Client: A phenylalanine of the flagellar protein FlgN lies against three hydrophobic side chains of my 63-residue minibinder. I want to understand the site around it.

The target is: MINQLIQVISQEALVFEEFLKLLERQKELLVTNNAQDLSKITELQRDKLLESQQLNRKREELFESIKAANAVDGDLTVTRILEFADETQGQRLLQLRELILGLNDKISESRNTNAILLNQSREFISRTMSMLSKMNEGESTYSAAGVSSQSQATVMIDRRI

The starting binder is: MKISPDDTPEEKLEKLKKFVDKAETIDEIMVLLLMLVMAAFDGSIDVEEVLKQIKKKFKKLFS

In silico complex, binder last:
Amino acid sequence: MINQLIQVISQEALVFEEFLKLLERQKELLVTNNAQDLSKITELQRDKLLESQQLNRKREELFESIKAANAVDGDLTVTRILEFADETQGQRLLQLRELILGLNDKISESRNTNAILLNQSREFISRTMSMLSKMNEGESTYSAAGVSSQSQATVMIDRRI
Amino acid sequence: MKISPDDTPEEKLEKLKKFVDKAETIDEIMVLLLMLVMAAFDGSIDVEEVLKQIKKKFKKLFS
Repeated sequence: MINQLIQVISQEALVFEEFLKLLERQKELLVTNNAQDLSKITELQRDKLLESQQLNRKREELFESIKAANAVDGDLTVTRILEFADETQGQRLLQLRELILGLNDKISESRNTNAILLNQSREFISRTMSMLSKMNEGESTYSAAGVSSQSQATVMIDRRI
Repeated sequence: MKISPDDTPEEKLEKLKKFVDKAETIDEIMVLLLMLVMAAFDGSIDVEEVLKQIKKKFKKLFS
């Protein structure tokens, strides 16, 4: 059961690493204004989210099995599992802990960067639509002076990734 | 926004609850799942309510 837990956590780490690569690719697409590929990256991120949730459920099931097999009362942690693990299993679990901590830092940083880039994009779009609305209002005024009249409604669109 | 291994179980739960309330995007929910793995290592608390909220957010994303 401990080897199965190591395998599930290793697979979670791989999914997180793949997600980090997708965040880095998303950043590149935001910087270069490549909207066509942005939707594809979002679909791949969604796939990784599904994989991670499935692995999370497998990990929870393994914890319950290990709890039952070892008659553990209360909460079980990987730190408690080190008491049952052999030396090789324990070293692997500690390596995974450090890897997951590092991935948390990298993913949080990359996500924050992409959120900033998205907000800058939203701000630019909002100002551009406001300027276009003002220019079109000027054209409508010209129709009172004998030029073609135009009317418009301006819609500002906020987006989330 | 990140859970430290030095955080107490109560601090970890409070950070998780705060992030769960705010998390709406794919990347935010992925960070939440990562935090659950980290919580499993050092001081697992009862995160059952957090897991229920994750399931609701998943349904919202994929509906």

Consultant: That is target F16, which meets binder M30, L34 and V37. Every structure and effect here is computed, not measured, with variants judged by a structure prediction model's interface score.

Client: What does the binder substitution F41D do?

Consultant: Predicted affinity falls. F41, on the binder's first helix, nestles among target I9, V78, L96 and R97 while its backbone hydrogen-bonds to T79. The variant has no reliable placement, plausibly because a short, charged side chain suits this largely hydrophobic pocket poorly.

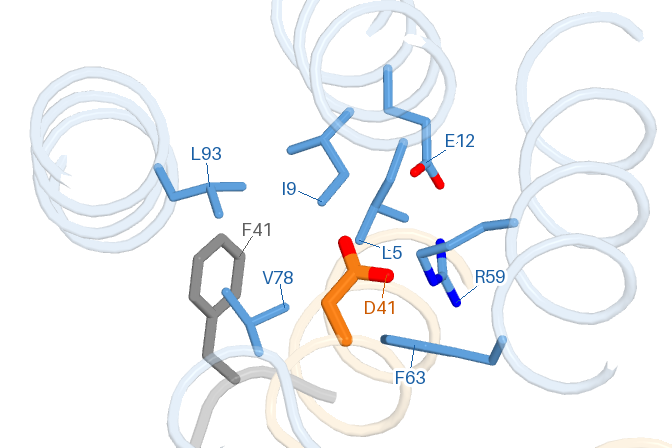
F41D overlaid on the earlier pose, with the old side chain gray, the new one orange and target residues, including I9 and V78, blue. In every panel, a dashed line is a polar contact in that particular model; a bond that most other predictions lack is treated as absent in the text.

Client: And M30Y, on the same helix?

Consultant: It is inferior by the score. Methionine fits among target F16, F19, K48, L49 and S52, whereas tyrosine leaves the pose uncertain. A rigid ring may not follow the space that a flexible chain fills.

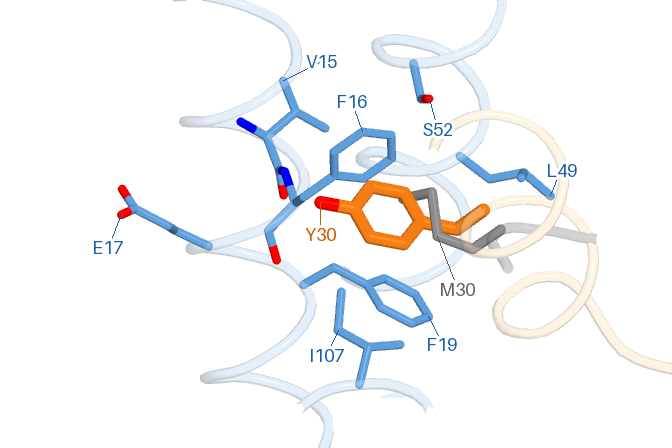
M30Y on the earlier pose, beside target F16, F19, L49 and S52.

Client: How does L34Y fare?

Consultant: Predicted affinity falls. Leucine rests against target F16, L103 and N104. The variant cannot be placed with confidence, so crowding by the larger ring is only an inference.

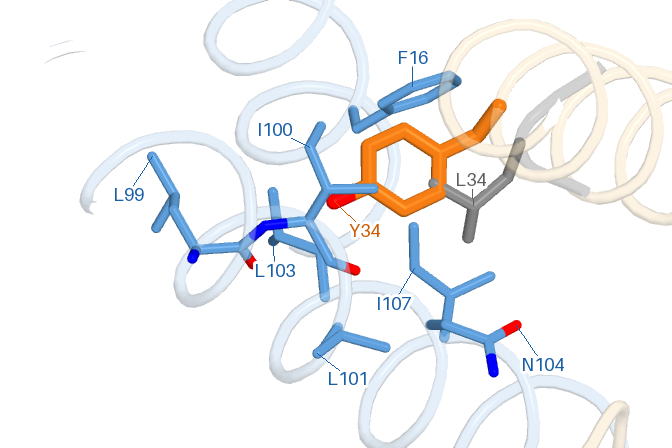
L34Y on the earlier pose, near target F16, L103 and N104.

Client: What about F41H?

Consultant: By the score, it is inferior. No dependable arrangement replaces phenylalanine's pocket contacts. Histidine keeps a ring but is smaller and more polar, which suggests that a ring alone is insufficient.

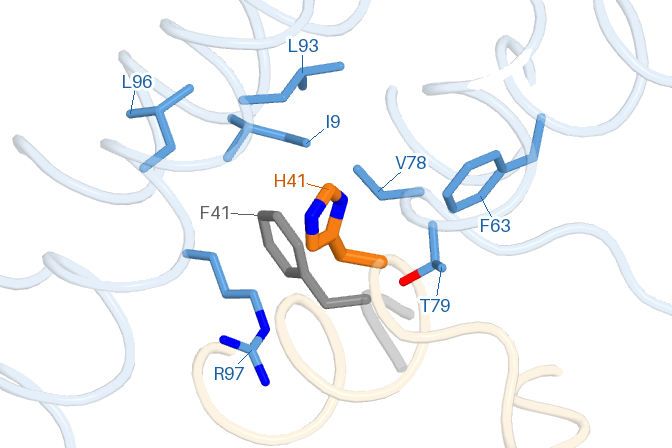
F41H on the earlier pose, among target I9, V78, L96 and R97.

Client: What happens with L36F?

Consultant: Predicted affinity falls. This first-helix leucine only grazes target N56 and R59, and with phenylalanine the pose is unresolved. Extra bulk may be awkward beside those polar residues.

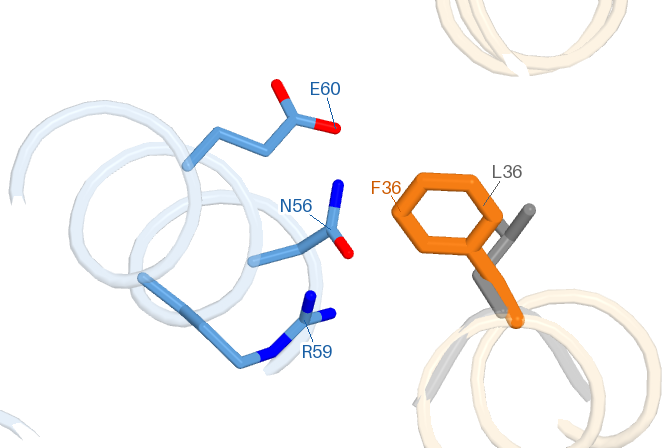
L36F with target N56, R59 and E60.

Client: And F41Y?

Consultant: That variant is inferior by the score. Tyrosine adds just a hydroxyl to the pocket-filling ring, yet its placement is unreliable. The pocket may lack room or a hydrogen-bond partner for that group.

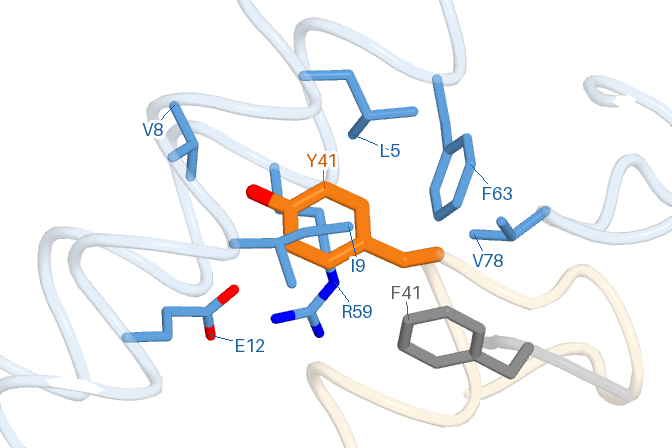
F41Y on the earlier pose, near target I9, F63 and V78.

Client: What does F19S do in the binder's first helix?

Consultant: Predicted affinity falls. Binder F19 has no consistent target partner here, and the variant's pose is uncertain, so contacts do not explain it. Perhaps a hydrophobic residue supports the binder's own fold.

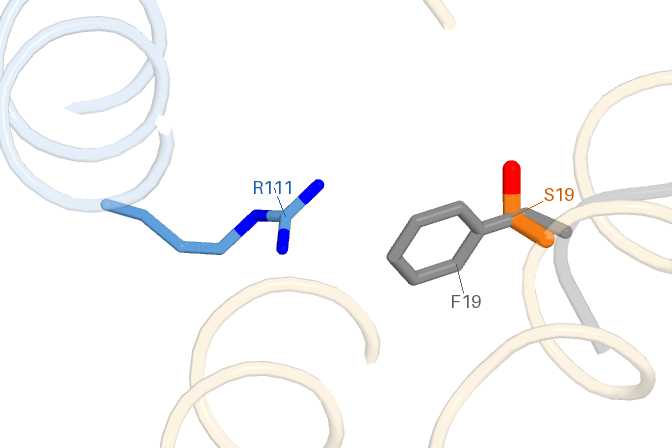
Binder F19S on the earlier pose, with target R111.

Client: How about F41K?

Consultant: It is inferior by the score, so the start remains the running best. Phenylalanine's pocket packing gives way to an ill-defined pose. Burying a positive charge near target R97 is probably costly.

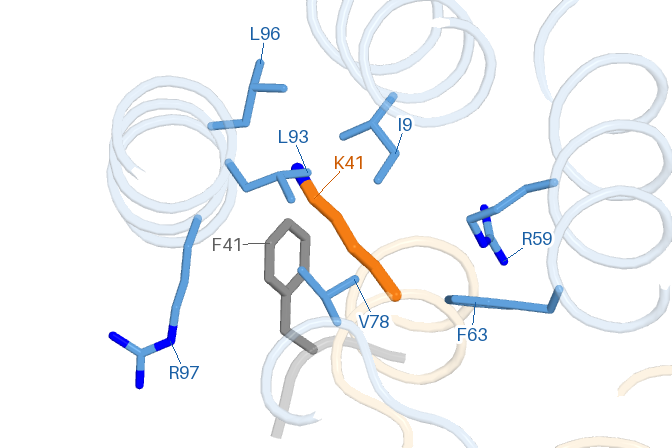
F41K on the earlier pose, among target I9, V78 and R97.

Client: What comes of D27G?

Consultant: Predicted affinity rises sharply, and this becomes the running best. The first-helix aspartate lies against target F19 and forms a salt bridge with R111, while glycine merely brushes R111. The pose shifts: binder E10 gains a hydrogen bond to target N136, and binder L13 meets target I125 and T128. Binder L51 and F62 lose target E60 and L50, respectively. Removing the side chain may let the binder settle into a fit worth more than the salt bridge.

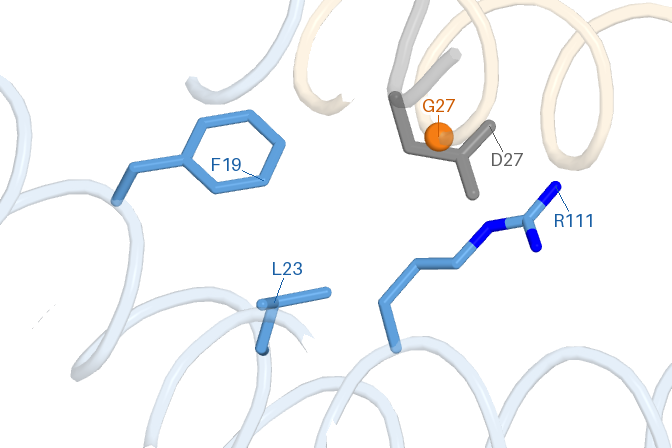
D27G with target F19, L23 and R111.

Client: With G27 carried forward, what does F58M do?

Consultant: The score is about level, so F58 stays. From the second helix, phenylalanine covers target L49, L50 and Q53, while methionine reaches only L49. Binder L33 loses target L49, but binder F62 regains L50, possibly compensating.

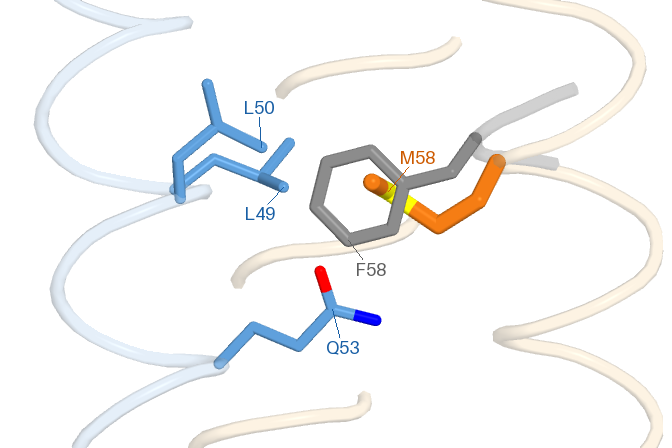
F58M with target L49, L50 and Q53.

Client: And F41M?

Consultant: Predicted affinity falls steeply. Methionine holds none of phenylalanine's pocket contacts, and the pose shifts. Binder E10, F19 and D42 also lose target N136, S39 and T79, respectively. Hydrophobicity alone seems insufficient without the ring's shape.

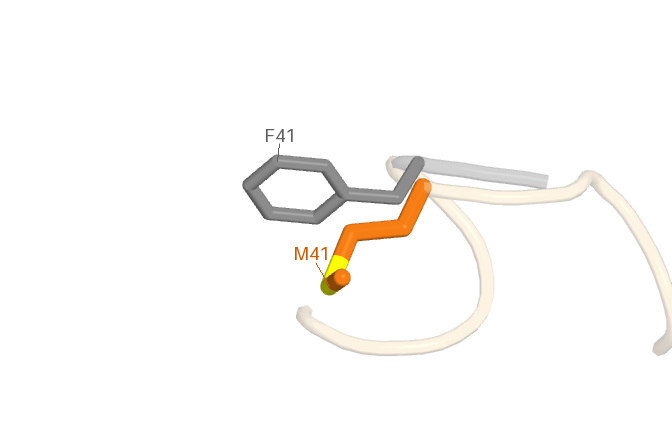
F41M with the old binder laid onto the new pose, and no target residue close enough to draw.

Client: What does F41K do now that G27 is present?

Consultant: It is far inferior by the score. The binder adopts a different pose in which lysine has no lasting target contact, giving up the pocket and the backbone bonds to target T79. Charge again appears unsuitable here.

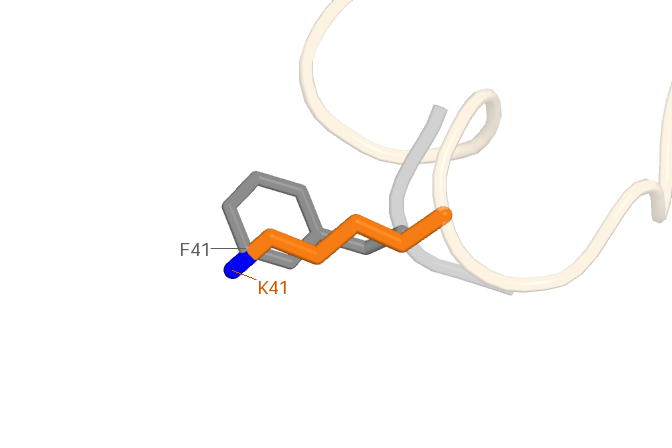
F41K with the old binder laid onto the new pose, and no target residue within drawing range.

Client: How does V37Q compare?

Consultant: Predicted affinity falls a long way. This first-helix valine sits against target F16 and I100, and glutamine yields no trustworthy pose. A longer, polar side chain probably mismatches that hydrophobic patch.

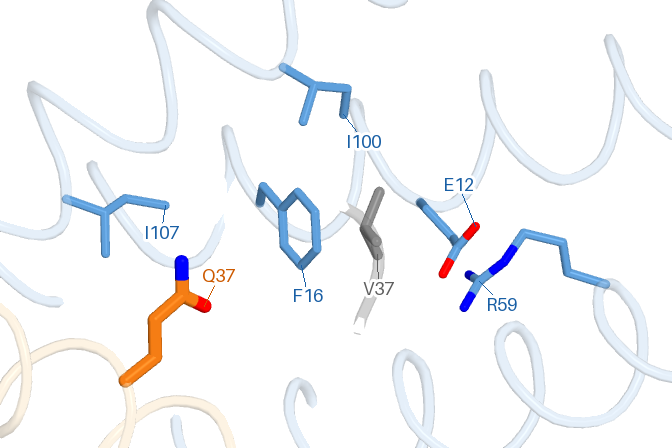
V37Q on the earlier pose, near target F16 and I100.

Client: What about I26V?

Consultant: Predicted affinity is essentially unchanged, and I26 stays. One carbon smaller, valine keeps target F19, Q45 and L49 but loses T42 and R46. Binder F41 picks up target I100 and binder L61 meets R46, which may offset the loss.

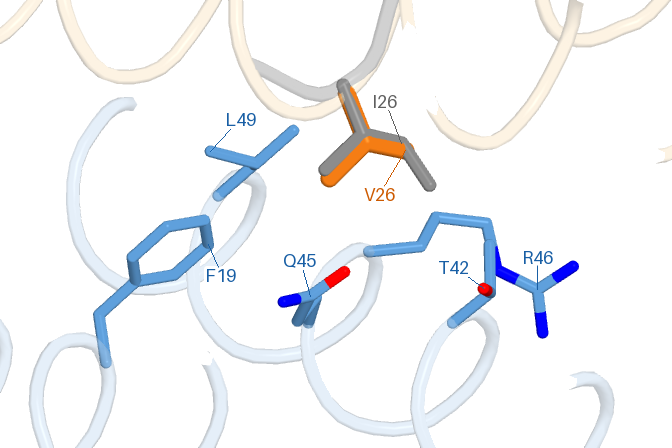
I26V with target F19, T42, Q45, R46 and L49.

Client: And V31Q?

Consultant: It roughly ties with the running best and is not kept. Both side chains lean on target R111, and glutamine adds a hydrogen bond to S108. That bond may only repay the cost of taking the amide out of water.

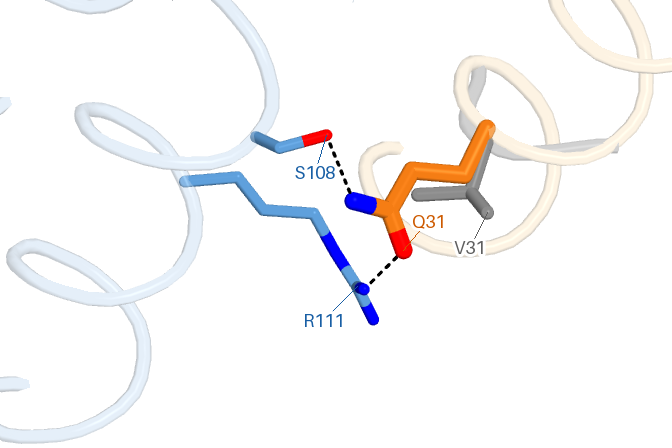
V31Q with target S108 and R111.

Client: What does binder F19I do?

Consultant: It is superior by the score and becomes the running best. In the shifted pose, phenylalanine touches target L38, S39 and T42, and isoleucine keeps the first two. Binder I3 gains a backbone hydrogen bond to target Q36, binder P9 meets L132, and binder K12 forms a salt bridge with D158, although binder L33 loses L49. A smaller side chain that remains hydrophobic, unlike serine, may help seat the binder's N-terminal stretch.

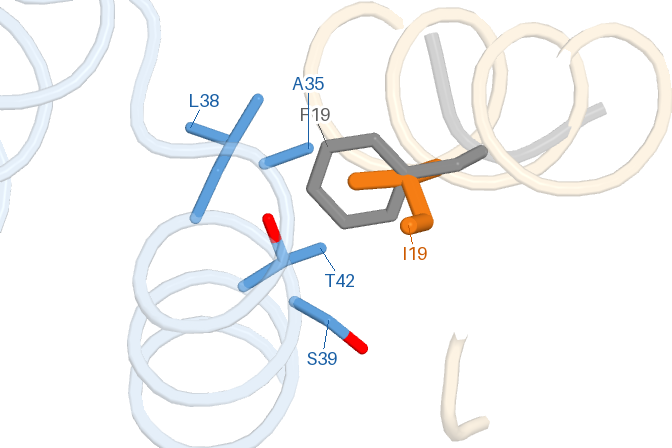
Binder F19I with target A35, L38, S39 and T42.

Client: With I19 and G27 in place, how does L16W fare?

Consultant: Predicted affinity holds steady, so L16 stays. Leucine contacts target I125 and I161, while tryptophan contacts A35, F124 and I125. Binder K17 gains target M129 and binder E28 pairs with R111, but binder P9 loses L132. The larger ring seems to trade contacts without net benefit.

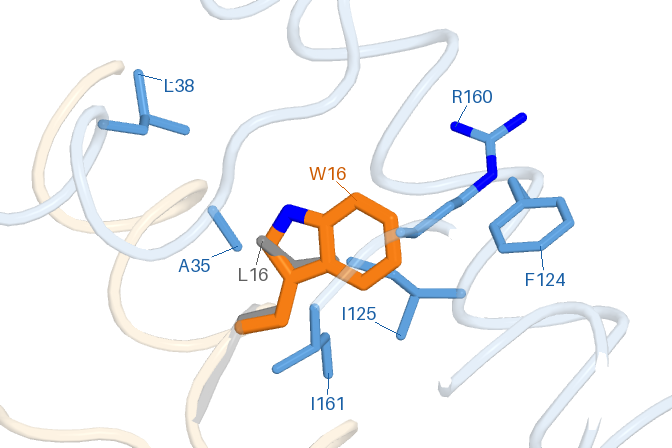
L16W with target A35, F124, I125 and I161.

Client: And L36A?

Consultant: The score hardly moves, and L36 is retained. Either residue only skims target N56 and R59. Binder E28 gains a salt bridge to target R111, while binder A40 loses R59, and F41 and D42 each lose a hydrogen bond to target T79. Alongside L36F, this suggests that trimming is tolerated better than added bulk.

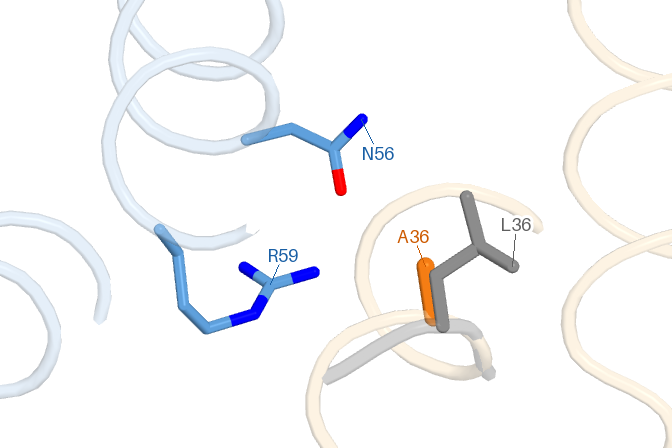
L36A with target N56 and R59.

Client: Which design is best overall?

Consultant: The one carrying D27G and F19I, which is far superior to the start by the score and has a confidently predicted interface.

Its sequence is: MKISPDDTPEEKLEKLKKIVDKAETIGEIMVLLLMLVMAAFDGSIDVEEVLKQIKKKFKKLFS

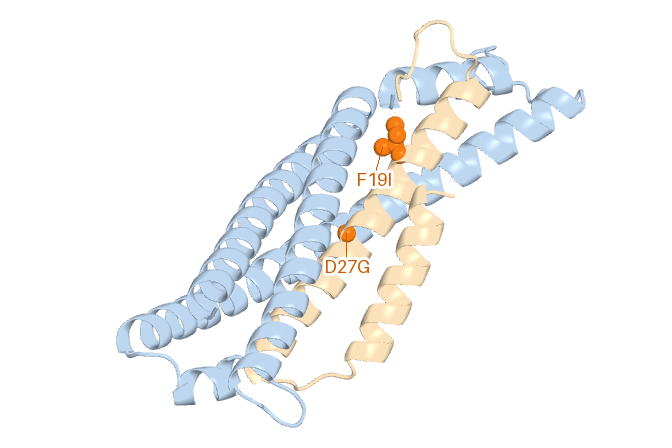
The whole final complex, with the target pale blue, the binder pale orange and the substitutions D27G and F19I marked by orange spheres.

Client: So what does FlgN want from a binder?

Consultant: The predictions favor a hydrophobic helical face, with binder M30, L34 and V37 around target F16, and F41 in the pocket lined by target I9, V78 and L96. Phenylalanine outranks every replacement tried there. They also favor glycine over aspartate at binder position 27 and isoleucine at 19, both accompanied by new contacts from the binder's N-terminal stretch. Binder positions 16, 26, 31 and 58 tolerate the substitutions tried. The predictions argue against tyrosine at 30 or 34, added bulk at 36, and polar side chains at 19, 37 or 41.